# Fitting a nanobody to a helical face of PatD

How do you grip a protein surface on which oily and polar side chains lie side by side? Covering a hydrophobic group sheds water profitably, but burying a charge or an amide costs energy unless it finds a partner. That is the problem on this largely helical face of PatD, a cyanobacterial heterocyst frequency control protein.

Here is the target: MLPKSHFPLLSDWLNLLVEFQKIFTSNSDDIDQIFSQWRKIQNYLQTEIMTFEENNIDISAFPQWQSWQRETHRYWKLINTELLFWKSSVSPSTKQKRKESVLQHLQGMIQLTIKNQ

And here is the starting nanobody: QVQLVESGGGLVQAGGSLRLSCAASGRTFSRYTMAWFRQAPGKEREFVAAVSRLGFTYYADSVKGRFTISRDNAKNTVFLQMNSLKPEDTAVYYCAAVYQYPGYPIKYEVAYWGQGTQVTVSS

Co-folded model of the target and the binder:
């Protein structure tokens, strides 16, 4: 269970992910919009999530927070790689398959945050 | 560590508008989702609206389309613009700094309460 003091940070993380999910699902032809939103997610991860333990962590919640951070970062790296493969795909069937993989792992990252509250 | 002071309450006729302000003190204002709650006489305090750190907004069904919440992180201030006011909006309005539950946008635990400001809507 993640600490309640982190909920405003985690709620905005989810807001950014759900917004990306909506954009990527409904408008996959607008590459600039997709990667602009993905850049916002990357910046939030790096500046808000991965640095949080240094500033404000309750010692009793530290192992759960660290575990969640590591698992979330693994999801981000996987999705980032898959998103780049999707961008470079020319075959429509390969591109659709890579889009589905991105969305599947994105949903997993969203559920990781919801389940750990 | 956070103090919240509401202003802008008063008496207004039905159909009118009012803008509430909430000034926050403390360097950690930007860490909270900010919200407005209200309490009518003899009733439980109820959620009105919230705005996240990044500006995502949430509203109780009874105020959607009539009220607008916003925040100015540079001024440590949160606002509630109330339009098309009705007598049933009469209440003490409280500013709050909250822990918003991820994935449950209208579920909150309040970290800090303001003192409240009276809003009275006459028919």
């Amino acid at each position: 269970m993640l600490p309640k003091s982190h909920f405003p940070l985690l709620s905005d993380w989810l807001n950014l992910l759900v917004e990306f999910q909506k954009i990527f699902t409904s408008n996959s032809d607008d590459i600039d919009q997709i990667f602009s939103q993905w850049r916002k997610i990357q910046n939030y991860l790096q500046t808000e999530i991965m640095t949080f333990e240094e500033n404000n962590i309750d010692i009793s919640a530290f192992p759960q927070w660290q575990s969640w951070q590591r698992e979330t970062h693994r999801y981000w790296k996987l999705i980032n790689t898959e998103l780049l493969f999707w961008k470079s795909s020319v075959s429509p069937s390969t591109k659709q398959k890579r889009k589905e993989s991105v969305l599947q792992h994105l949903q997993g990252m969203i559920q990781l945050t919801i389940k750990n509250q | 560590q956070v103090q919240l002071v509401e202003s802008g309450g008063g008496l207004v006729q039905a159909g009118g508008s009012l803008r509430l302000s909430c000034a926050a003190s403390g360097r950690t204002f930007s860490r909270y989702t900010m919200a407005w709650f209200r309490q009518a006489p003899g009733k439980e305090r109820e959620f009105v609206a919230a705005v996240s750190r990044l500006g995502f907004t949430y509203y109780a069904d009874s105020v959607k389309g009539r009220f607008t919440i916003s925040r100015d992180n540079a001024k440590n201030t949160v606002f509630l613009q109330m339009n098309s006011l009705k007598p049933e909006d009469t209440a003490v309005y409280y500013c709050a700094a909250v822990y918003q539950y991820p994935g449950y946008p209208i579920k909150y635990e309040v970290a800090y309460w303001g003192q409240g400001t009276q809003v009275t809507v006459s028919s």

Nothing has been tested at the bench: the structures and all effects on binding are model predictions. Residues are numbered sequentially along each chain, without an antibody scheme. Every swap is in the nanobody, and we compare each design with the baseline, the best one so far.

## Tyr104Trp and Tyr108Phe

We begin in CDR3, where Tyr104 rests against the target's Gln117 and Tyr108 has no lasting contact. With both swaps, computed binding goes up, and this becomes the baseline. Trp104 only grazes Gln117 and Phe108 stays off the target, so the contacts leave the gain unexplained.

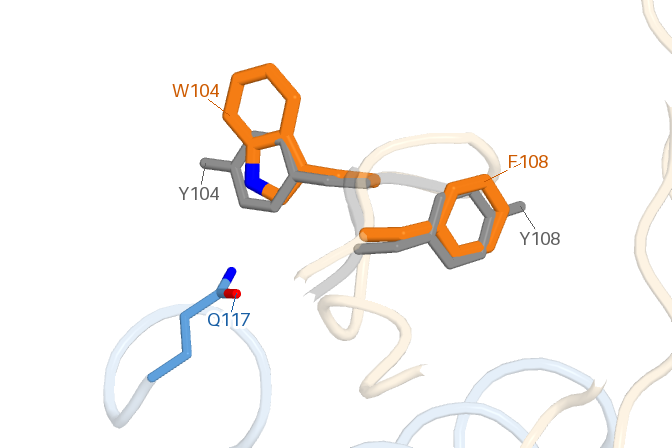
Tyr104Trp and Tyr108Phe near PatD's Gln117, with old side chains gray, new ones orange and target residues blue. The close-ups each come from a single predicted structure, whose polar contacts are dashed; the text goes by what most predictions agree on, which may be fewer bonds.

## Arg31Met and Tyr32Arg

In CDR1, Arg31 brushes the target's Pro8, Phe52 and Asn56, while Tyr32 brushes Pro8. This design ranks far lower. Met31 settles against Phe52 and Arg32 still skims Pro8, but the nanobody's Arg53 loses its hold on PatD's Pro8, Asp12 and Tyr44. Perhaps moving the positive charge disturbs neighboring CDR2.

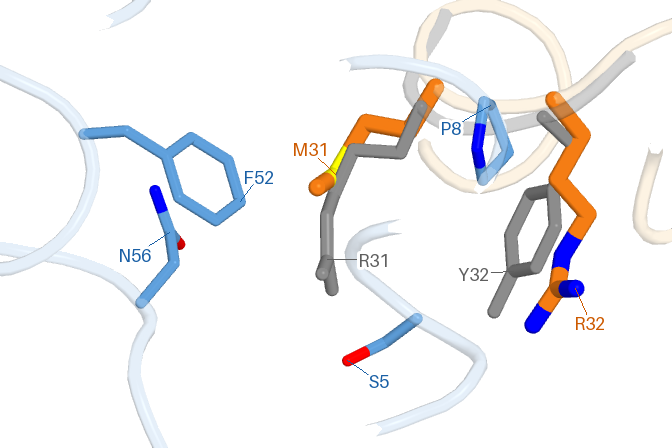
Arg31Met and Tyr32Arg with PatD's Ser5, Pro8, Phe52 and Asn56.

## Arg53Val

Arg53 in CDR2 touches the target's Pro8, hydrogen-bonds to Tyr44 and forms a salt bridge with Glu48, while its backbone bonds to Asp12. The swap is predicted to be beneficial, and we carry it forward. Valine keeps only the backbone bond. Arginine's extra contacts may not repay the cost of desolvating and immobilizing a long, charged side chain.

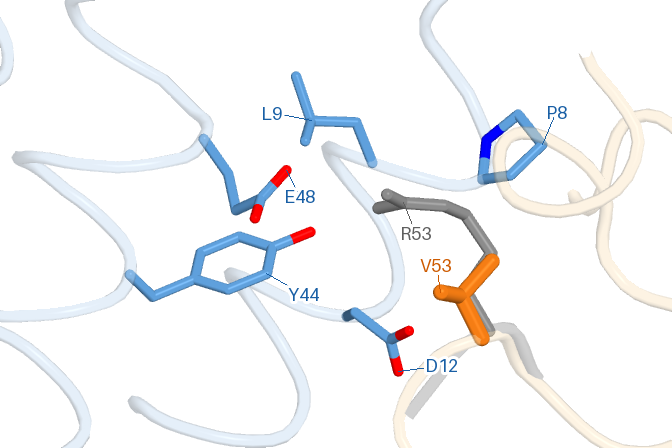
Arg53Val with PatD's Pro8, Leu9, Asp12, Tyr44 and Glu48.

## Tyr99Asp

Tyr99 in CDR3 lies across the target's Lys4, Ser5, Phe7 and Pro8. Computed binding drops sharply, and no reliable binding geometry emerges. Even with a lysine nearby, a small carboxylate probably cannot replace a ring covering this partly hydrophobic patch.

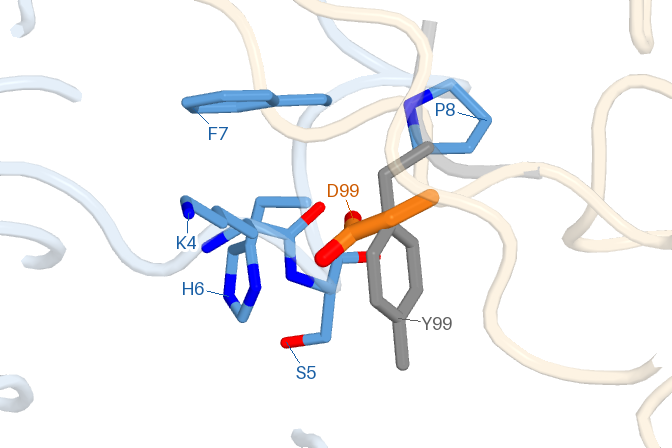
Tyr99Asp, overlaid on the baseline's pose, with PatD's Lys4 through Pro8.

## Met34Tyr and Val53Arg

Met34 in CDR1 makes no regular target contact, and Val53 offers its backbone to PatD's Asp12. The pair is computed to be unfavorable. Arg53 recovers its old contacts and adds the target's Leu9, while Arg31 meets the target's Asn56. Tyr34 stays off the interface but could contribute to the loss. Again, more contacts need not mean a better design.

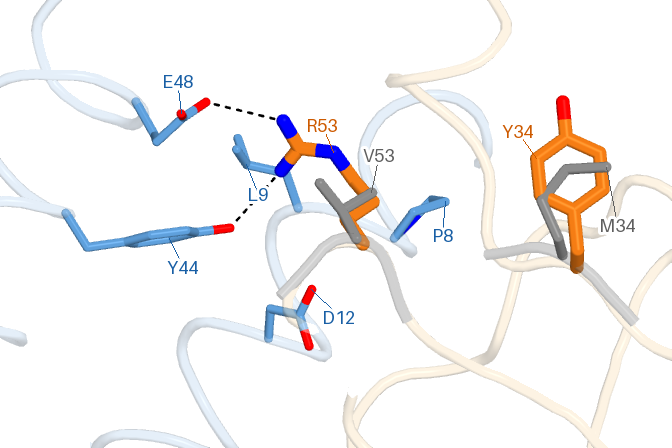
Met34Tyr and Val53Arg with PatD's Pro8, Leu9, Asp12, Tyr44 and Glu48.

## Arg31Tyr and Leu54Phe

Arg31 now leans on the target's Phe52 and pairs with its Glu54. In CDR2, Leu54 nestles against PatD's Asp12, Leu16 and Tyr44, with a backbone bond to Asp12. These swaps are predicted to destabilize the complex severely, leaving its arrangement uncertain. Losing the salt bridge or crowding leucine's niche could be responsible.

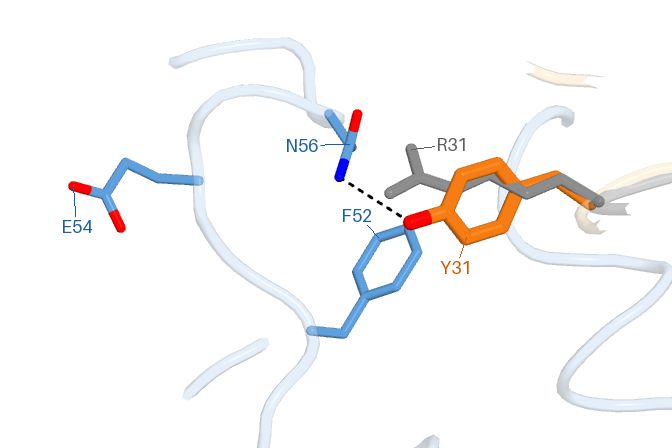
Arg31Tyr with PatD's Phe52, Glu54 and Asn56.

## Leu54Val and Gln100Ser

Here Leu54 changes along with CDR3's Gln100, which touches the target's Ser11 and bonds to it through the backbone. The design ranks much lower and has no dependable pose. Both replacements are shorter, so either may leave a gap.

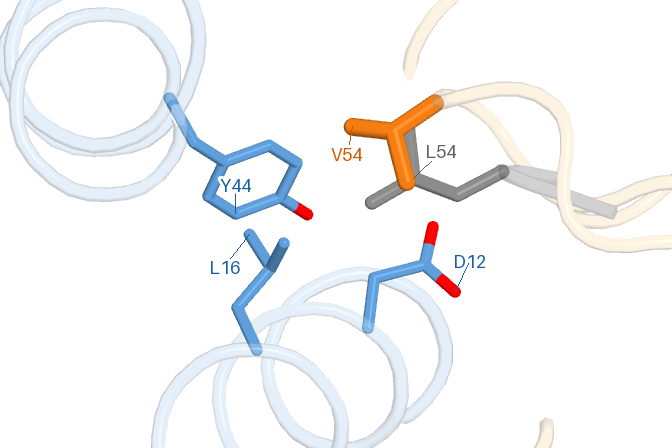
Leu54Val with PatD's Asp12, Leu16 and Tyr44.

## Tyr101Phe and Trp104Asp

In CDR3, Tyr101 sits on the target's Phe7, and Trp104 grazes Gln117. Computed binding goes down. Phe101 preserves the ring contact, while Asp104 finds no steady partner. Losing the large indole is a plausible cause, though the missing tyrosine hydroxyl may matter too.

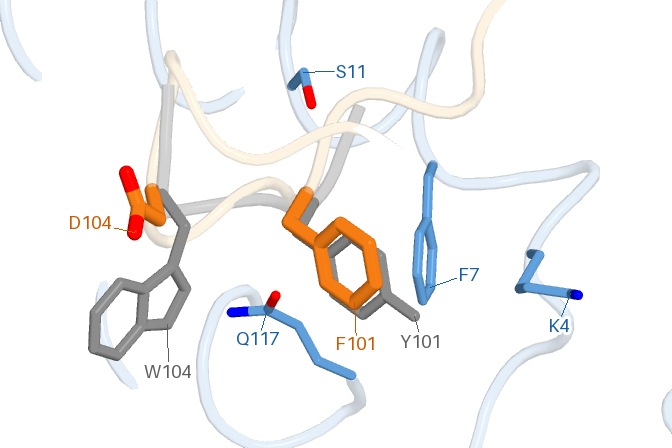
Tyr101Phe and Trp104Asp with PatD's Lys4, Phe7, Ser11 and Gln117.

## Phe56Ser and Tyr58Leu

Back in CDR2, Phe56 covers the target's Asn15 and Leu16, and Tyr58 hydrogen-bonds to Asn15. The change is predicted to be strongly deleterious. Ser56 hardly reaches Asp12 and Asn15, Leu58 loses touch, and the nanobody shifts, taking its Tyr99 off PatD's Pro8. These rings seem to help hold the whole binder in register.

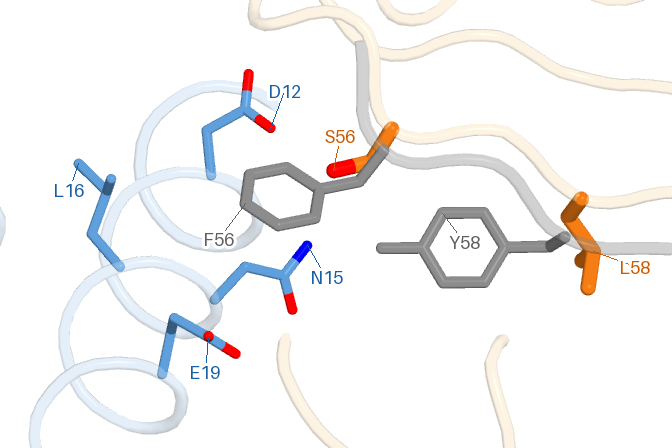
Phe56Ser and Tyr58Leu with PatD's Asp12, Asn15, Leu16 and Glu19.

## Phe56Met

Now Phe56, lying over the target's Asn15 and Leu16, changes alone. This design ranks lower. Methionine keeps Asn15 but loses Leu16, suggesting that a flexible chain covers this surface less well than a flat ring.

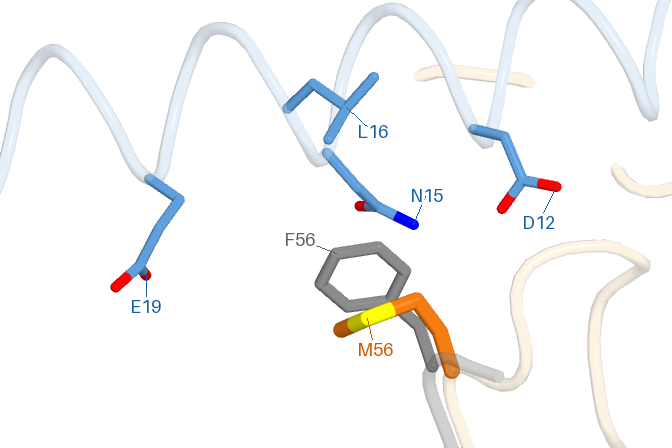
Phe56Met with PatD's Asp12, Asn15, Leu16 and Glu19.

## Phe56Gln and Tyr99Ala

These swaps replace the ring over PatD's Asn15 and Leu16 and the ring over its Lys4, Ser5, Phe7 and Pro8. Computed binding falls steeply, and the model cannot place the nanobody with confidence. Lost packing in both loops is the likely reason, though we cannot apportion it.

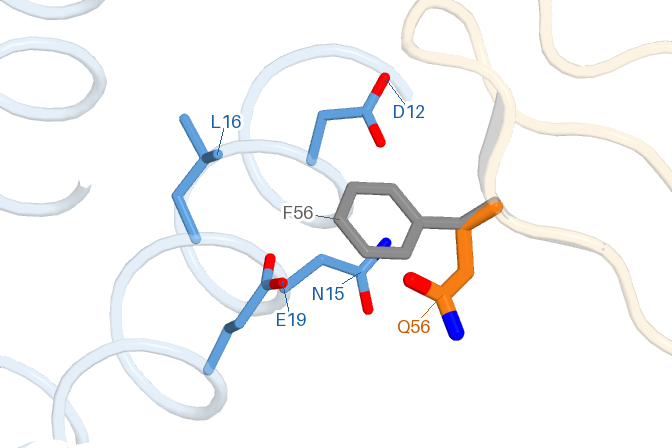
Phe56Gln, overlaid on the baseline's pose, with PatD's Asp12, Asn15, Leu16 and Glu19.

## Val98Thr and Tyr99Trp

In CDR3, Val98 skims the target's Pro8, next to Tyr99 on the patch from Lys4 to Pro8. The pair is predicted to stabilize the complex and becomes our baseline. Thr98 still skims Pro8, and Trp99 packs only against Lys4, but Trp104 now meets PatD's Val18 and Ile114. The loop may have resettled to bury more hydrophobic surface; neither swap can claim that alone.

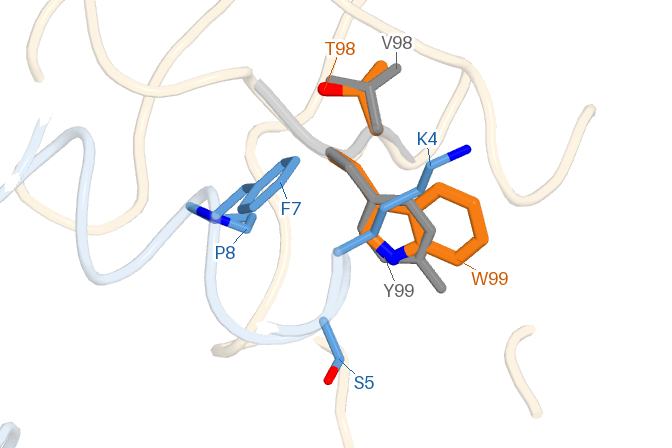
Val98Thr and Tyr99Trp with PatD's Lys4, Ser5, Phe7 and Pro8.

## Phe56Glu

In this baseline, Phe56 rests on the target's Asn15. Glutamate is computed to be highly unfavorable, with no convincing pose. It removes the ring and brings negative charge near PatD's Asp12 and Glu19, which probably repel it.

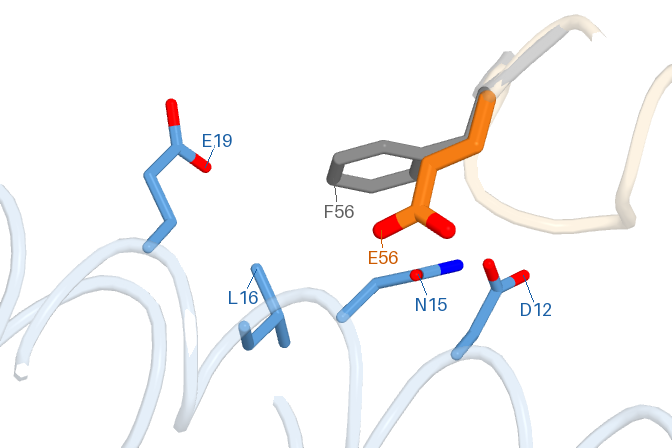
Phe56Glu, overlaid on the baseline's pose, with PatD's Asp12, Asn15, Leu16 and Glu19.

## Arg31Leu and Leu54Arg

Arg31 contacts the target's Phe52, and Leu54 occupies its niche by Asp12, Leu16 and Tyr44. The design ranks far lower. The nanobody docks differently: Leu31 meets PatD's Gln42, Asn43 and Gln46, while Arg54 engages its Thr47, Glu48, Thr51 and Glu54. Arginine may suit the old niche poorly, and the new contacts evidently do not compensate.

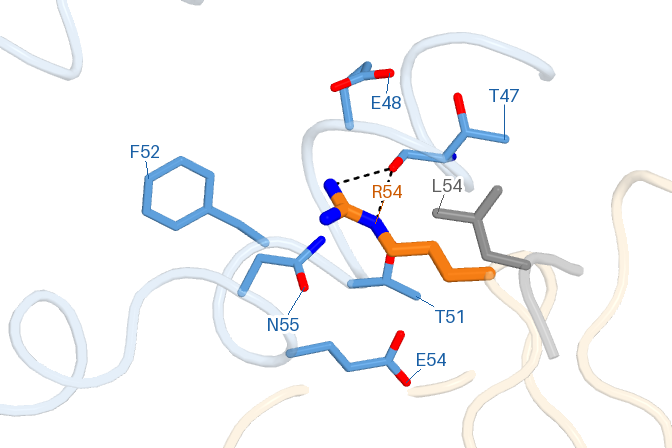
Leu54Arg, with the old binder overlaid on the new pose, near PatD's Thr47, Glu48, Thr51 and Glu54.

## Val53Thr and Tyr101Trp

Val53 bonds through its backbone to the target's Asp12. Tyr101 does likewise to Ser11 while resting on Phe7. These swaps are predicted to be very deleterious, and the pose becomes doubtful. Tryptophan may be too bulky here, or threonine too polar.

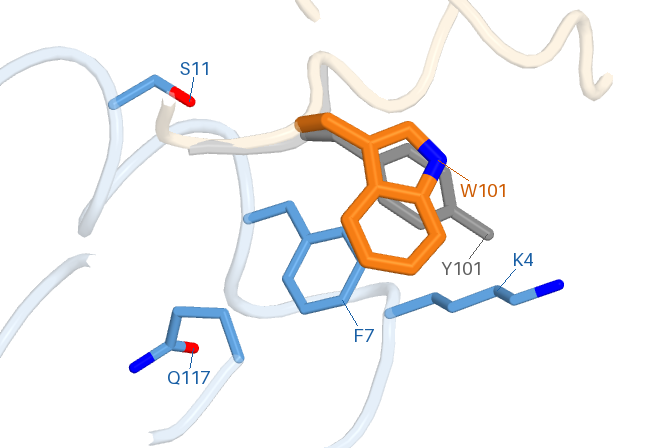
Tyr101Trp with PatD's Lys4, Phe7, Ser11 and Gln117.

## Ser52Arg and Tyr101Met

Ser52 in CDR2 hydrogen-bonds to the target's Asp12, and Tyr101 holds Phe7 and Ser11. Computed binding goes down steeply, with no trustworthy geometry. Arginine could pair with aspartate in principle, but may not fit in serine's space, and methionine gives up the aromatic contact.

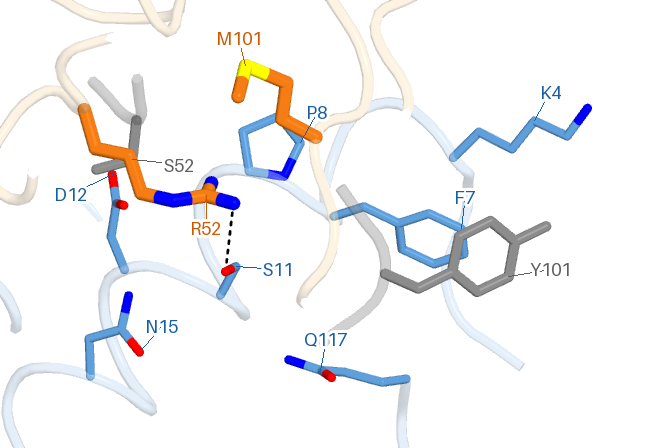
Ser52Arg and Tyr101Met with PatD's Phe7, Ser11, Asp12 and Asn15.

## What PatD asks of a binder

The best design carries Arg53Val, Val98Thr, Tyr99Trp, Tyr104Trp and Tyr108Phe. It ranks far higher than the start, with a confidently predicted interface.

Its sequence is: QVQLVESGGGLVQAGGSLRLSCAASGRTFSRYTMAWFRQAPGKEREFVAAVSVLGFTYYADSVKGRFTISRDNAKNTVFLQMNSLKPEDTAVYYCAATWQYPGWPIKFEVAYWGQGTQVTVSS

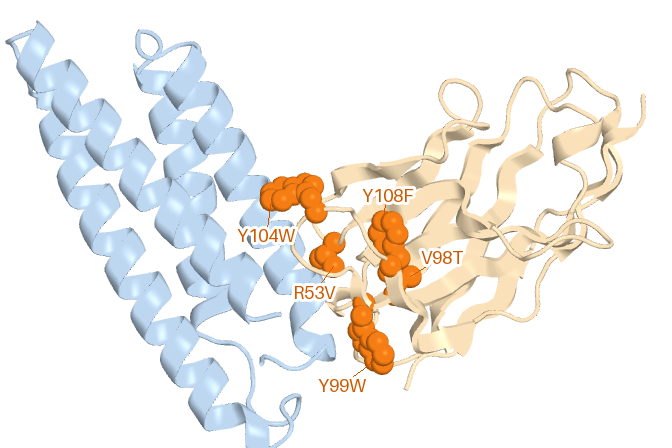
The final complex, with PatD pale blue, the nanobody pale orange and side chains changed from the start as orange spheres.

In CDR2, the predictions favor hydrogen bonds to the target's Asp12 from a small Ser52 and the backbone at 53 and 54, with valine preferred to arginine at 53. They favor Leu54 against PatD's Leu16 and Tyr44, and a Phe56 ring and Tyr58 hydrogen bond at its Asn15.

In CDR3, they favor large aromatics: Trp99 on the target's Lys4, Tyr101 on Phe7, and Trp104 on Val18 and Ile114. The best design also keeps Gln100 at PatD's Ser11, Pro102 against its Phe7, Leu10 and Gln117, and Glu109 paired with its Lys4. CDR1 contributes Arg31 against the target's Phe52.

The predictions argue most clearly against acidic residues at nanobody positions 56 and 99. More tentatively, since those swaps came in pairs, they discourage replacing Arg31, Leu54 or Tyr101. Overall, they favor well-fitted hydrophobic side chains around the existing hydrogen bonds more than a longer tally of polar contacts.